# Designing a nanobody against an Hpt domain

The target is an Hpt domain-containing protein from Propionivibrio.

Target sequence: MNAVENARMTNPESRTEQPEGVFAIRNVRAQEALARFAGDRERYAHWLFDFTTHGPAAASQIRQAIANGSHEAAVNLTHALKGRTGMLGMTELHSIALSLEMTLKNGEPAVFWLDELERTAGEMSREILSVLGKDDT

Starting nanobody, numbered sequentially rather than by an antibody scheme: QVQLQESGGGLVQPGGSLRLSCAASGFTFSINSMRWYRQAPGEEREFVAFIDWDGGYTNYADSVKGRFTISRDNGKNTLYLQMNSLKPEDTAVYFCVALGGSEGASWGQGTQVTVSS

The two are predicted to dock like this:
């Protein structure tokens, strides 16, 4: 198993040692995104796995900013999430984030796109975990 | 140019079944996730069901789990919603929705479902 040669990591079956798994994740255009990571599957997988915490957290932060009346913060957080999802090849999440960003900038009610963002970020996180493996926690 | 046309709605007694269809054109259906939403009079639109592009993953609102089934036929560019064990609370206009385009979301015109004795 090719992952064995990276045993110096704290876990030889770590999430970064399953590079072909990135192509099995549903709703991710991994081939296109991987080019942005110079073809480094381990690095790409690392950032996909980081999304399992950061993605849902960002969606929650956007909801909080909207609830607090912090319009500029909500727009900036949404814009950043749009960029990250685009970089990672999460095209559906990217489209949802784009729509939410435009909705916020237009001063329109955001609840529809915010609910879709949270649902889809959670689904993406569960999909990544199921394909690339889980933390021991 | 995206066009989504729902059909199959109607009047049905509680406990009955209906099958909704959504004919899609103007985009590449087979690479787009699809959703059903519904809207009752005076209420906001409510998520009903999600299906990914190849049908390998589905998800449902808690209120319809076990009663509704979303499916798709990429060969016919058609999305379906099988609704069983219908309740008066399911009365709404049902919309199919395509996400993932540059315009965000594309909505159909809706089809009325009425569950009444």

All structures here are computed, so every effect on binding is a prediction rather than a measurement.

## CDR2 and the target's charged residues

Problem: The first candidate changes the binder's asparagine 59 to leucine and glycine 101 to alanine. Asn59, in CDR2, hydrogen-bonds to target Glu123, while Gly101, in CDR3, grazes target Ser95. Does this pair gain affinity?

Solution: No, predicted affinity falls, and no reliable docked arrangement emerges. Leucine cannot supply that hydrogen bond, though either substitution could be responsible.

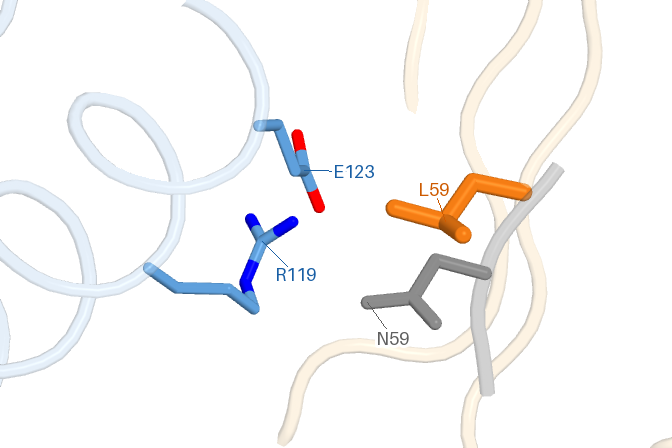
Asparagine 59 to leucine near target Arg119 and Glu123, with the old side chain gray, the new one orange and target residues blue. Throughout, dashed lines are the polar contacts of just the one model drawn; a bond that most other predictions lack is treated as absent in the text.

Problem: The binder's Tyr57, in CDR2, rests against target Glu123. Does tyrosine 57 to serine strengthen or weaken the complex?

Solution: It is predicted to do neither, so the starting design remains the baseline. Serine finds no lasting partner, and binder Arg35 stops packing on target Glu116. However, binder Ser33 gains hydrogen bonds to target Asn27 and Glu92, and binder Arg45 meets target Phe112, which may compensate.

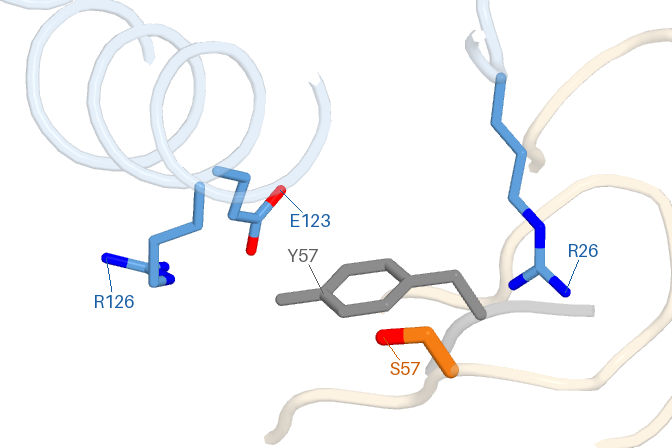
Tyrosine 57 to serine, with target Arg26, Glu123 and Arg126.

Problem: The binder's Phe50, in CDR2, brushes target Glu92 and Glu123, and its Gly104, in CDR3, brushes target Ser99 and Trp113. Should we worry about combining phenylalanine 50 to tyrosine with glycine 104 to aspartate?

Solution: Yes, binding is predicted to worsen, with no convincing fit. Both substitutions add polar groups that may be costly to bury, but their effects cannot be separated.

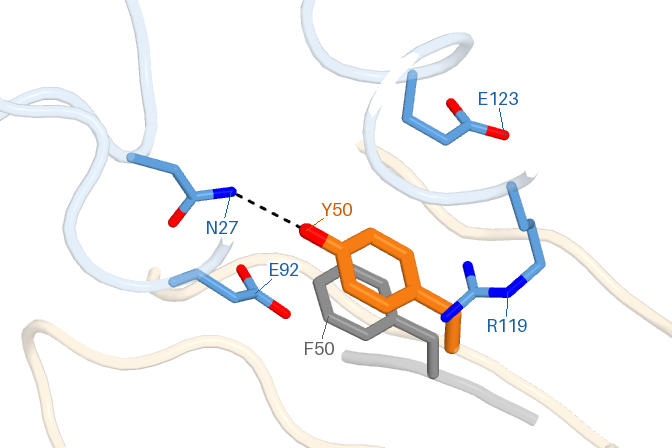
Phenylalanine 50 to tyrosine, with target Asn27, Glu92, Arg119 and Glu123.

Problem: Is phenylalanine 50 to leucine, alone at that same lightly touching binder position, a gain-of-affinity substitution?

Solution: No, it reduces predicted affinity and leaves the binder's placement uncertain. Such faint contacts hardly explain this. The phenyl ring's exact shape may support neighboring binder side chains.

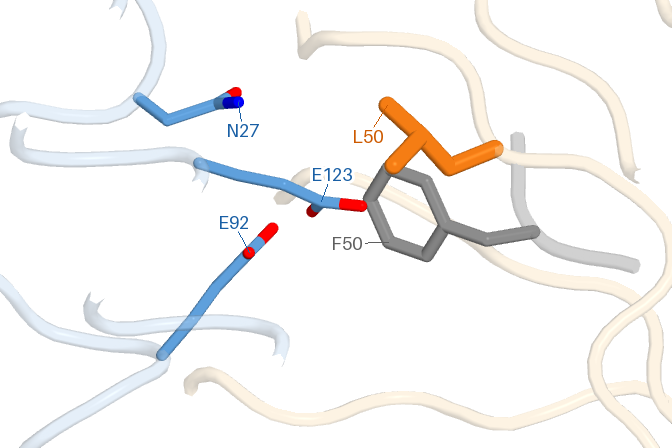
Phenylalanine 50 to leucine, with target Asn27, Glu92 and Glu123.

Problem: The binder's Asp52, in CDR2, forms a salt bridge with Arg26 in a target loop. Does aspartate 52 to histidine strengthen or weaken the complex?

Solution: It weakens the modeled complex, which has no dependable geometry. Histidine lacks the negative charge that attracts arginine, a likely cause.

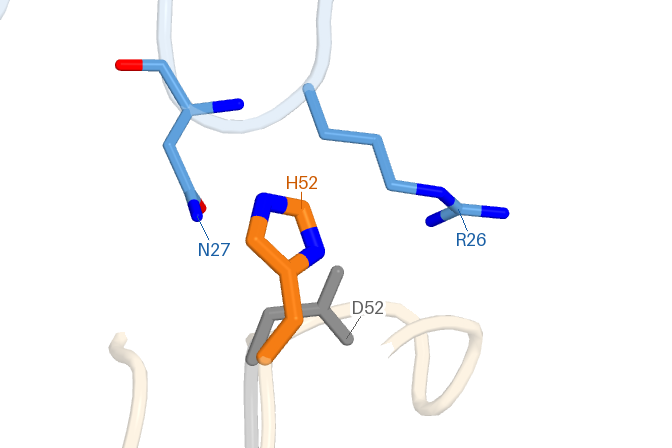
Aspartate 52 to histidine, overlaid on the baseline's pose, with target Arg26 and Asn27.

Problem: Is asparagine 59 to valine, alone at the binder's hydrogen bond to target Glu123, cause for concern?

Solution: Yes, binding is expected to suffer, and the docking is unreliable. Valine, like leucine, offers the glutamate no side-chain donor, which suggests that the amide matters.

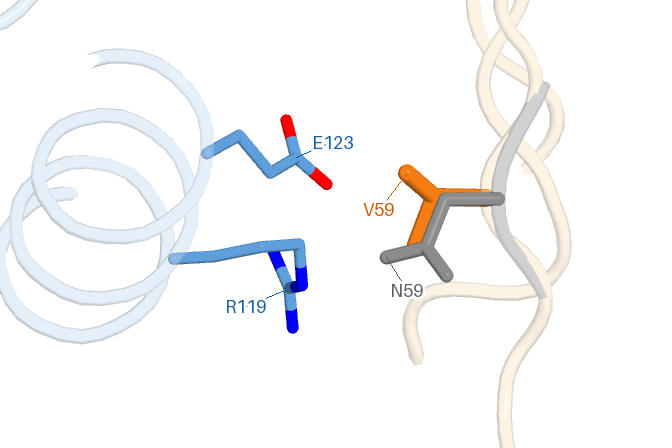
Asparagine 59 to valine, overlaid on the baseline's pose, with target Arg119 and Glu123.

## The CDR3 loop and the CDR2 turn

Problem: The binder's Gly100, in CDR3, only skims target Ser95. Does glycine 100 to threonine raise affinity?

Solution: No, computed affinity drops, and no trustworthy complex forms. A branched side chain may crowd the target helix or prevent a backbone bend that glycine allows.

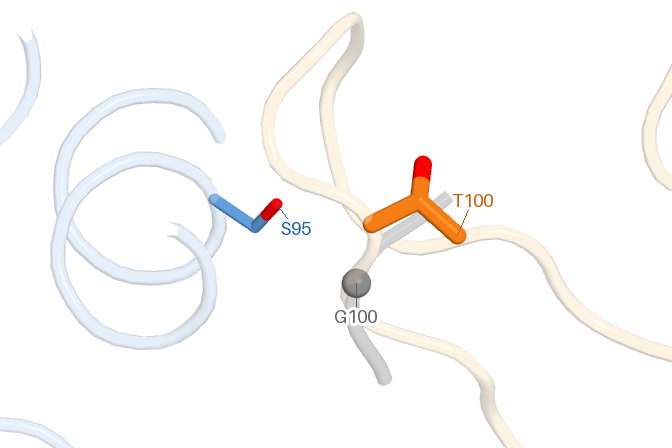
Glycine 100 to threonine, with target Ser95.

Problem: This candidate combines the binder's tyrosine 57 to aspartate and glycine 101 to glutamate, at positions lying against target Glu123 and just reaching target Ser95, respectively. Is the complex stronger or weaker?

Solution: It is predicted to be weaker, with no clear binding orientation. Since serine is tolerated at 57, losing the ring seems an insufficient explanation. Added negative charge may repel the target's glutamates, although neither substitution is tested alone.

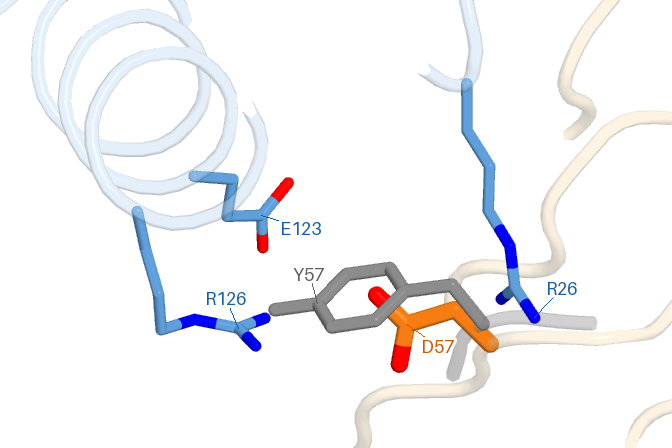
Tyrosine 57 to aspartate, with target Arg26, Glu123 and Arg126.

Problem: The binder's Trp53, in CDR2, makes only glancing contact with target Asn27. Should we fear that tryptophan 53 to proline will wreck binding?

Solution: No, predicted binding improves greatly, and this candidate becomes the baseline. Proline has no consistent target contact, but the binder shifts. Its Arg35 packs on target Glu92 instead of Glu116, and its Arg45 meets target Phe112. Binder Asp54 leaves target Arg26 and, with Asp52, now pairs with target Arg29, while binder Tyr57 moves from target Glu123 to Arg26 and Asn27. One possible cost is that binder Glu44 approaches the similarly charged target Asp115. Removing the bulky ring or stiffening the turn may let CDR2 sit better.

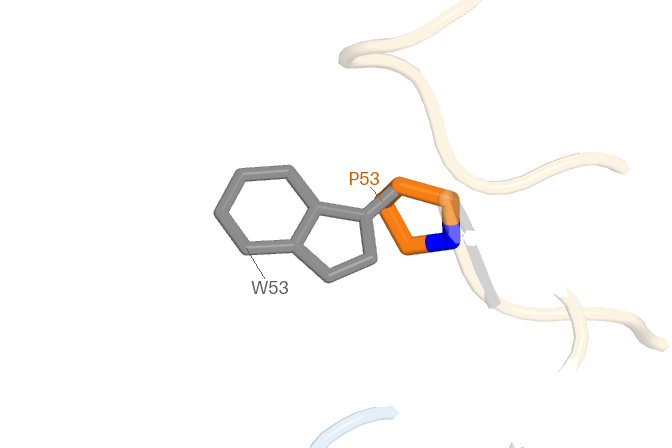
Tryptophan 53 to proline, with the old binder overlaid on the new pose and no target residue near enough to draw.

Problem: With Pro53 carried forward, binder Tyr57 lies on target Arg26 and Asn27, and binder Gly104 grazes target Met102. Do tyrosine 57 to serine and glycine 104 to proline together gain affinity?

Solution: No, predicted affinity falls sharply. Pro104 packs against target Leu98 and Met102, but Ser57 scarcely reaches target Arg26. The binder shifts, losing the bridge from its Asp54 to target Arg29 and the packing of its Arg35 on target Glu92. The tyrosine may matter more in the baseline's new orientation.

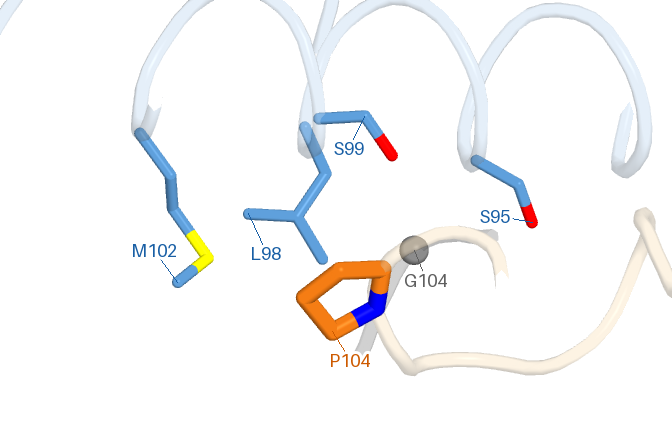
Glycine 104 to proline, with the old binder overlaid on the new pose, near target Ser95, Leu98, Ser99 and Met102.

Problem: The binder's Arg35, in CDR1, forms salt bridges with target Glu92 and Glu116, hydrogen-bonds to Thr120 and packs on Ile96, though it sits near target Arg119. Binder Asp52 pairs with target Arg29. Do arginine 35 to tyrosine and aspartate 52 to asparagine strengthen or weaken the complex?

Solution: They weaken it greatly in the prediction, leaving no credible docking. Both remove a charge that complements the target, so either or both may be to blame.

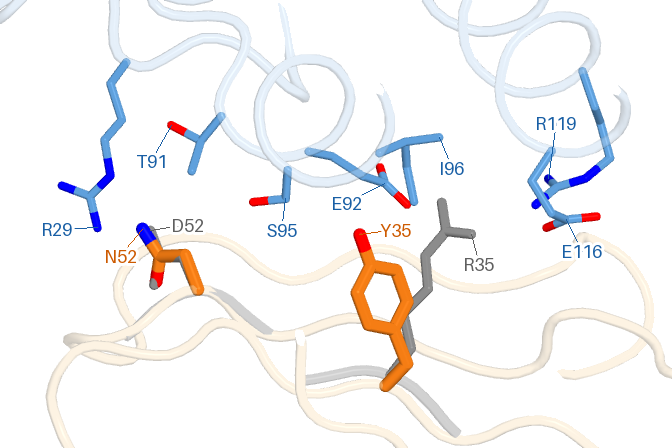
Arginine 35 to tyrosine and aspartate 52 to asparagine, overlaid on the baseline's pose, with target residues including Arg29, Glu92 and Glu116.

Problem: The binder's Ser102 and Gly104, both in CDR3, lightly touch target Met102. Should serine 102 to glycine with glycine 104 to proline worry us?

Solution: No, predicted binding seems about the same, and the baseline stands. Pro104 packs on target Met102 and binder Tyr37 gains target Trp113, but binder Arg35 loses its hydrogen bond to target Thr120 and its packing on Glu92. Gains and losses may cancel. This hints that Ser57 drove the earlier loss with Pro104, though Gly102 could be accommodating the proline here.

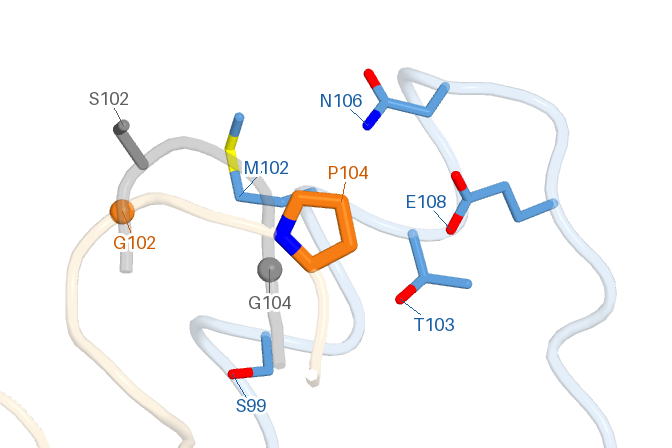
Serine 102 to glycine and glycine 104 to proline, with target residues including Ser99, Met102 and Asn106.

## The center and rim of the interface

Problem: In the baseline, binder Asn59 packs against target Glu92 and hydrogen-bonds to it. Is asparagine 59 to histidine a gain-of-affinity substitution?

Solution: No, it greatly reduces predicted affinity, and the binder finds no secure placement. Histidine can donate hydrogen bonds, so the site probably needs asparagine's size and geometry as well as its polarity.

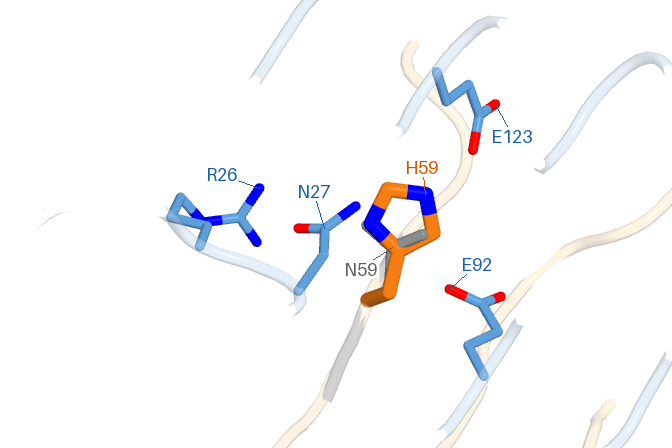
Asparagine 59 to histidine, overlaid on the baseline's pose, with target Arg26, Asn27, Glu92 and Glu123.

Problem: The binder's Gly56, in CDR2, skims target Arg29, and its Glu103, in CDR3, skims target Asn106. Do glycine 56 to isoleucine and glutamate 103 to glutamine strengthen or weaken the complex?

Solution: They strengthen the modeled complex, and both join the baseline. Ile56 has no persistent target contact, Gln103 only brushes target Met102 and Asn106, and binder Glu44 no longer sits near target Asp115. Less repulsion from an acidic surface could help, but the contacts explain little, and neither substitution can be credited alone.

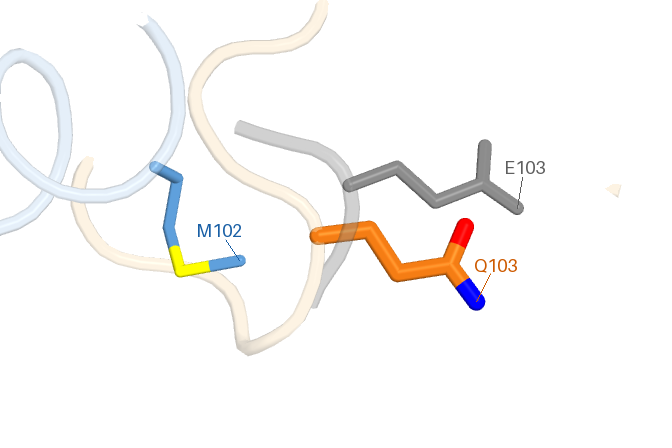
Glutamate 103 to glutamine, with target Met102.

Problem: Binder Pro53 has no regular target partner, and binder Gly101 just reaches target Met102. Are proline 53 to aspartate and glycine 101 to isoleucine a threat to binding?

Solution: Yes, binding is predicted to become much worse. Asp53 grazes target Asn27, while Ile101 makes no stable contact. The binder's Gly104 backbone gains a hydrogen bond to target Ser99, but its Ser33, Arg35 and Phe50 lose contacts with target Ser95, Glu92 and Thr91, respectively. Either substitution may alter the loop shapes supporting those contacts.

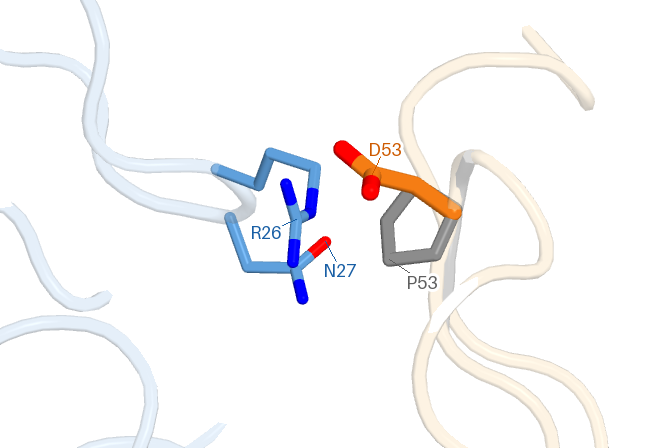
Proline 53 to aspartate, with the old binder overlaid on the new pose, near target Arg26 and Asn27.

Problem: Binder Arg35 bridges target Glu92 and Glu116, while binder Pro53 stays clear of the target. Do arginine 35 to tryptophan and proline 53 to phenylalanine improve affinity?

Solution: No, computed affinity declines steeply. Trp35 packs on target Ser95 and Trp113, and Phe53 on target Arg29, but the binder shifts. Its Leu99 leaves target Ile96 and Trp113, and its Gly100 loses a backbone hydrogen bond to target Ser99. The new aromatic packing apparently cannot repay these losses and the missing salt bridges, though each substitution's share is unknown.

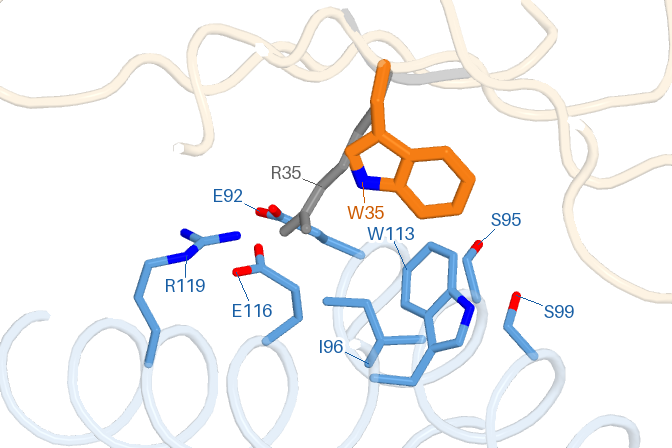
Arginine 35 to tryptophan, with target residues including Glu92, Ser95, Trp113 and Glu116.

## What the target asks of a binder

The best design carries tryptophan 53 to proline, glycine 56 to isoleucine and glutamate 103 to glutamine. It is predicted to bind far better than the start, with a confidently modeled interface.

Final sequence: QVQLQESGGGLVQPGGSLRLSCAASGFTFSINSMRWYRQAPGEEREFVAFIDPDGIYTNYADSVKGRFTISRDNGKNTLYLQMNSLKPEDTAVYFCVALGGSQGASWGQGTQVTVSS

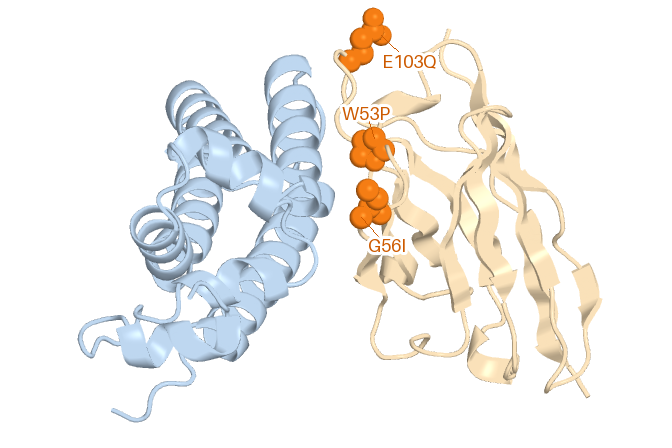
The final complex, with the target pale blue, the binder pale orange and side chains that differ from the start as orange spheres.

The predictions favor complementary charges: binder Arg35 between target Glu92 and Glu116, and binder Asp52 and Asp54 beside target Arg29. They also favor a compact amide at binder 59 for target Glu92 and Glu123. Aromatic rings suit binder 50, against target Thr91 and Glu92, and probably binder 57, along the target loop from Asn27 to Arg29.

The target's hydrophobic patch of Ile96, Phe112 and Trp113 is covered mainly by binder Tyr37, Val97, Leu99, Ala105 and Trp107. These are never varied, so their importance is inferred from contacts alone.

Among the loop positions, the predictions favor proline at binder 53, glycine at 100 and, less certainly, glycine at 101, with Ile56 and Gln103 kept as a pair. They argue against adding negative charge near the target's glutamates, and against trading the binder's salt bridges for extra bulk.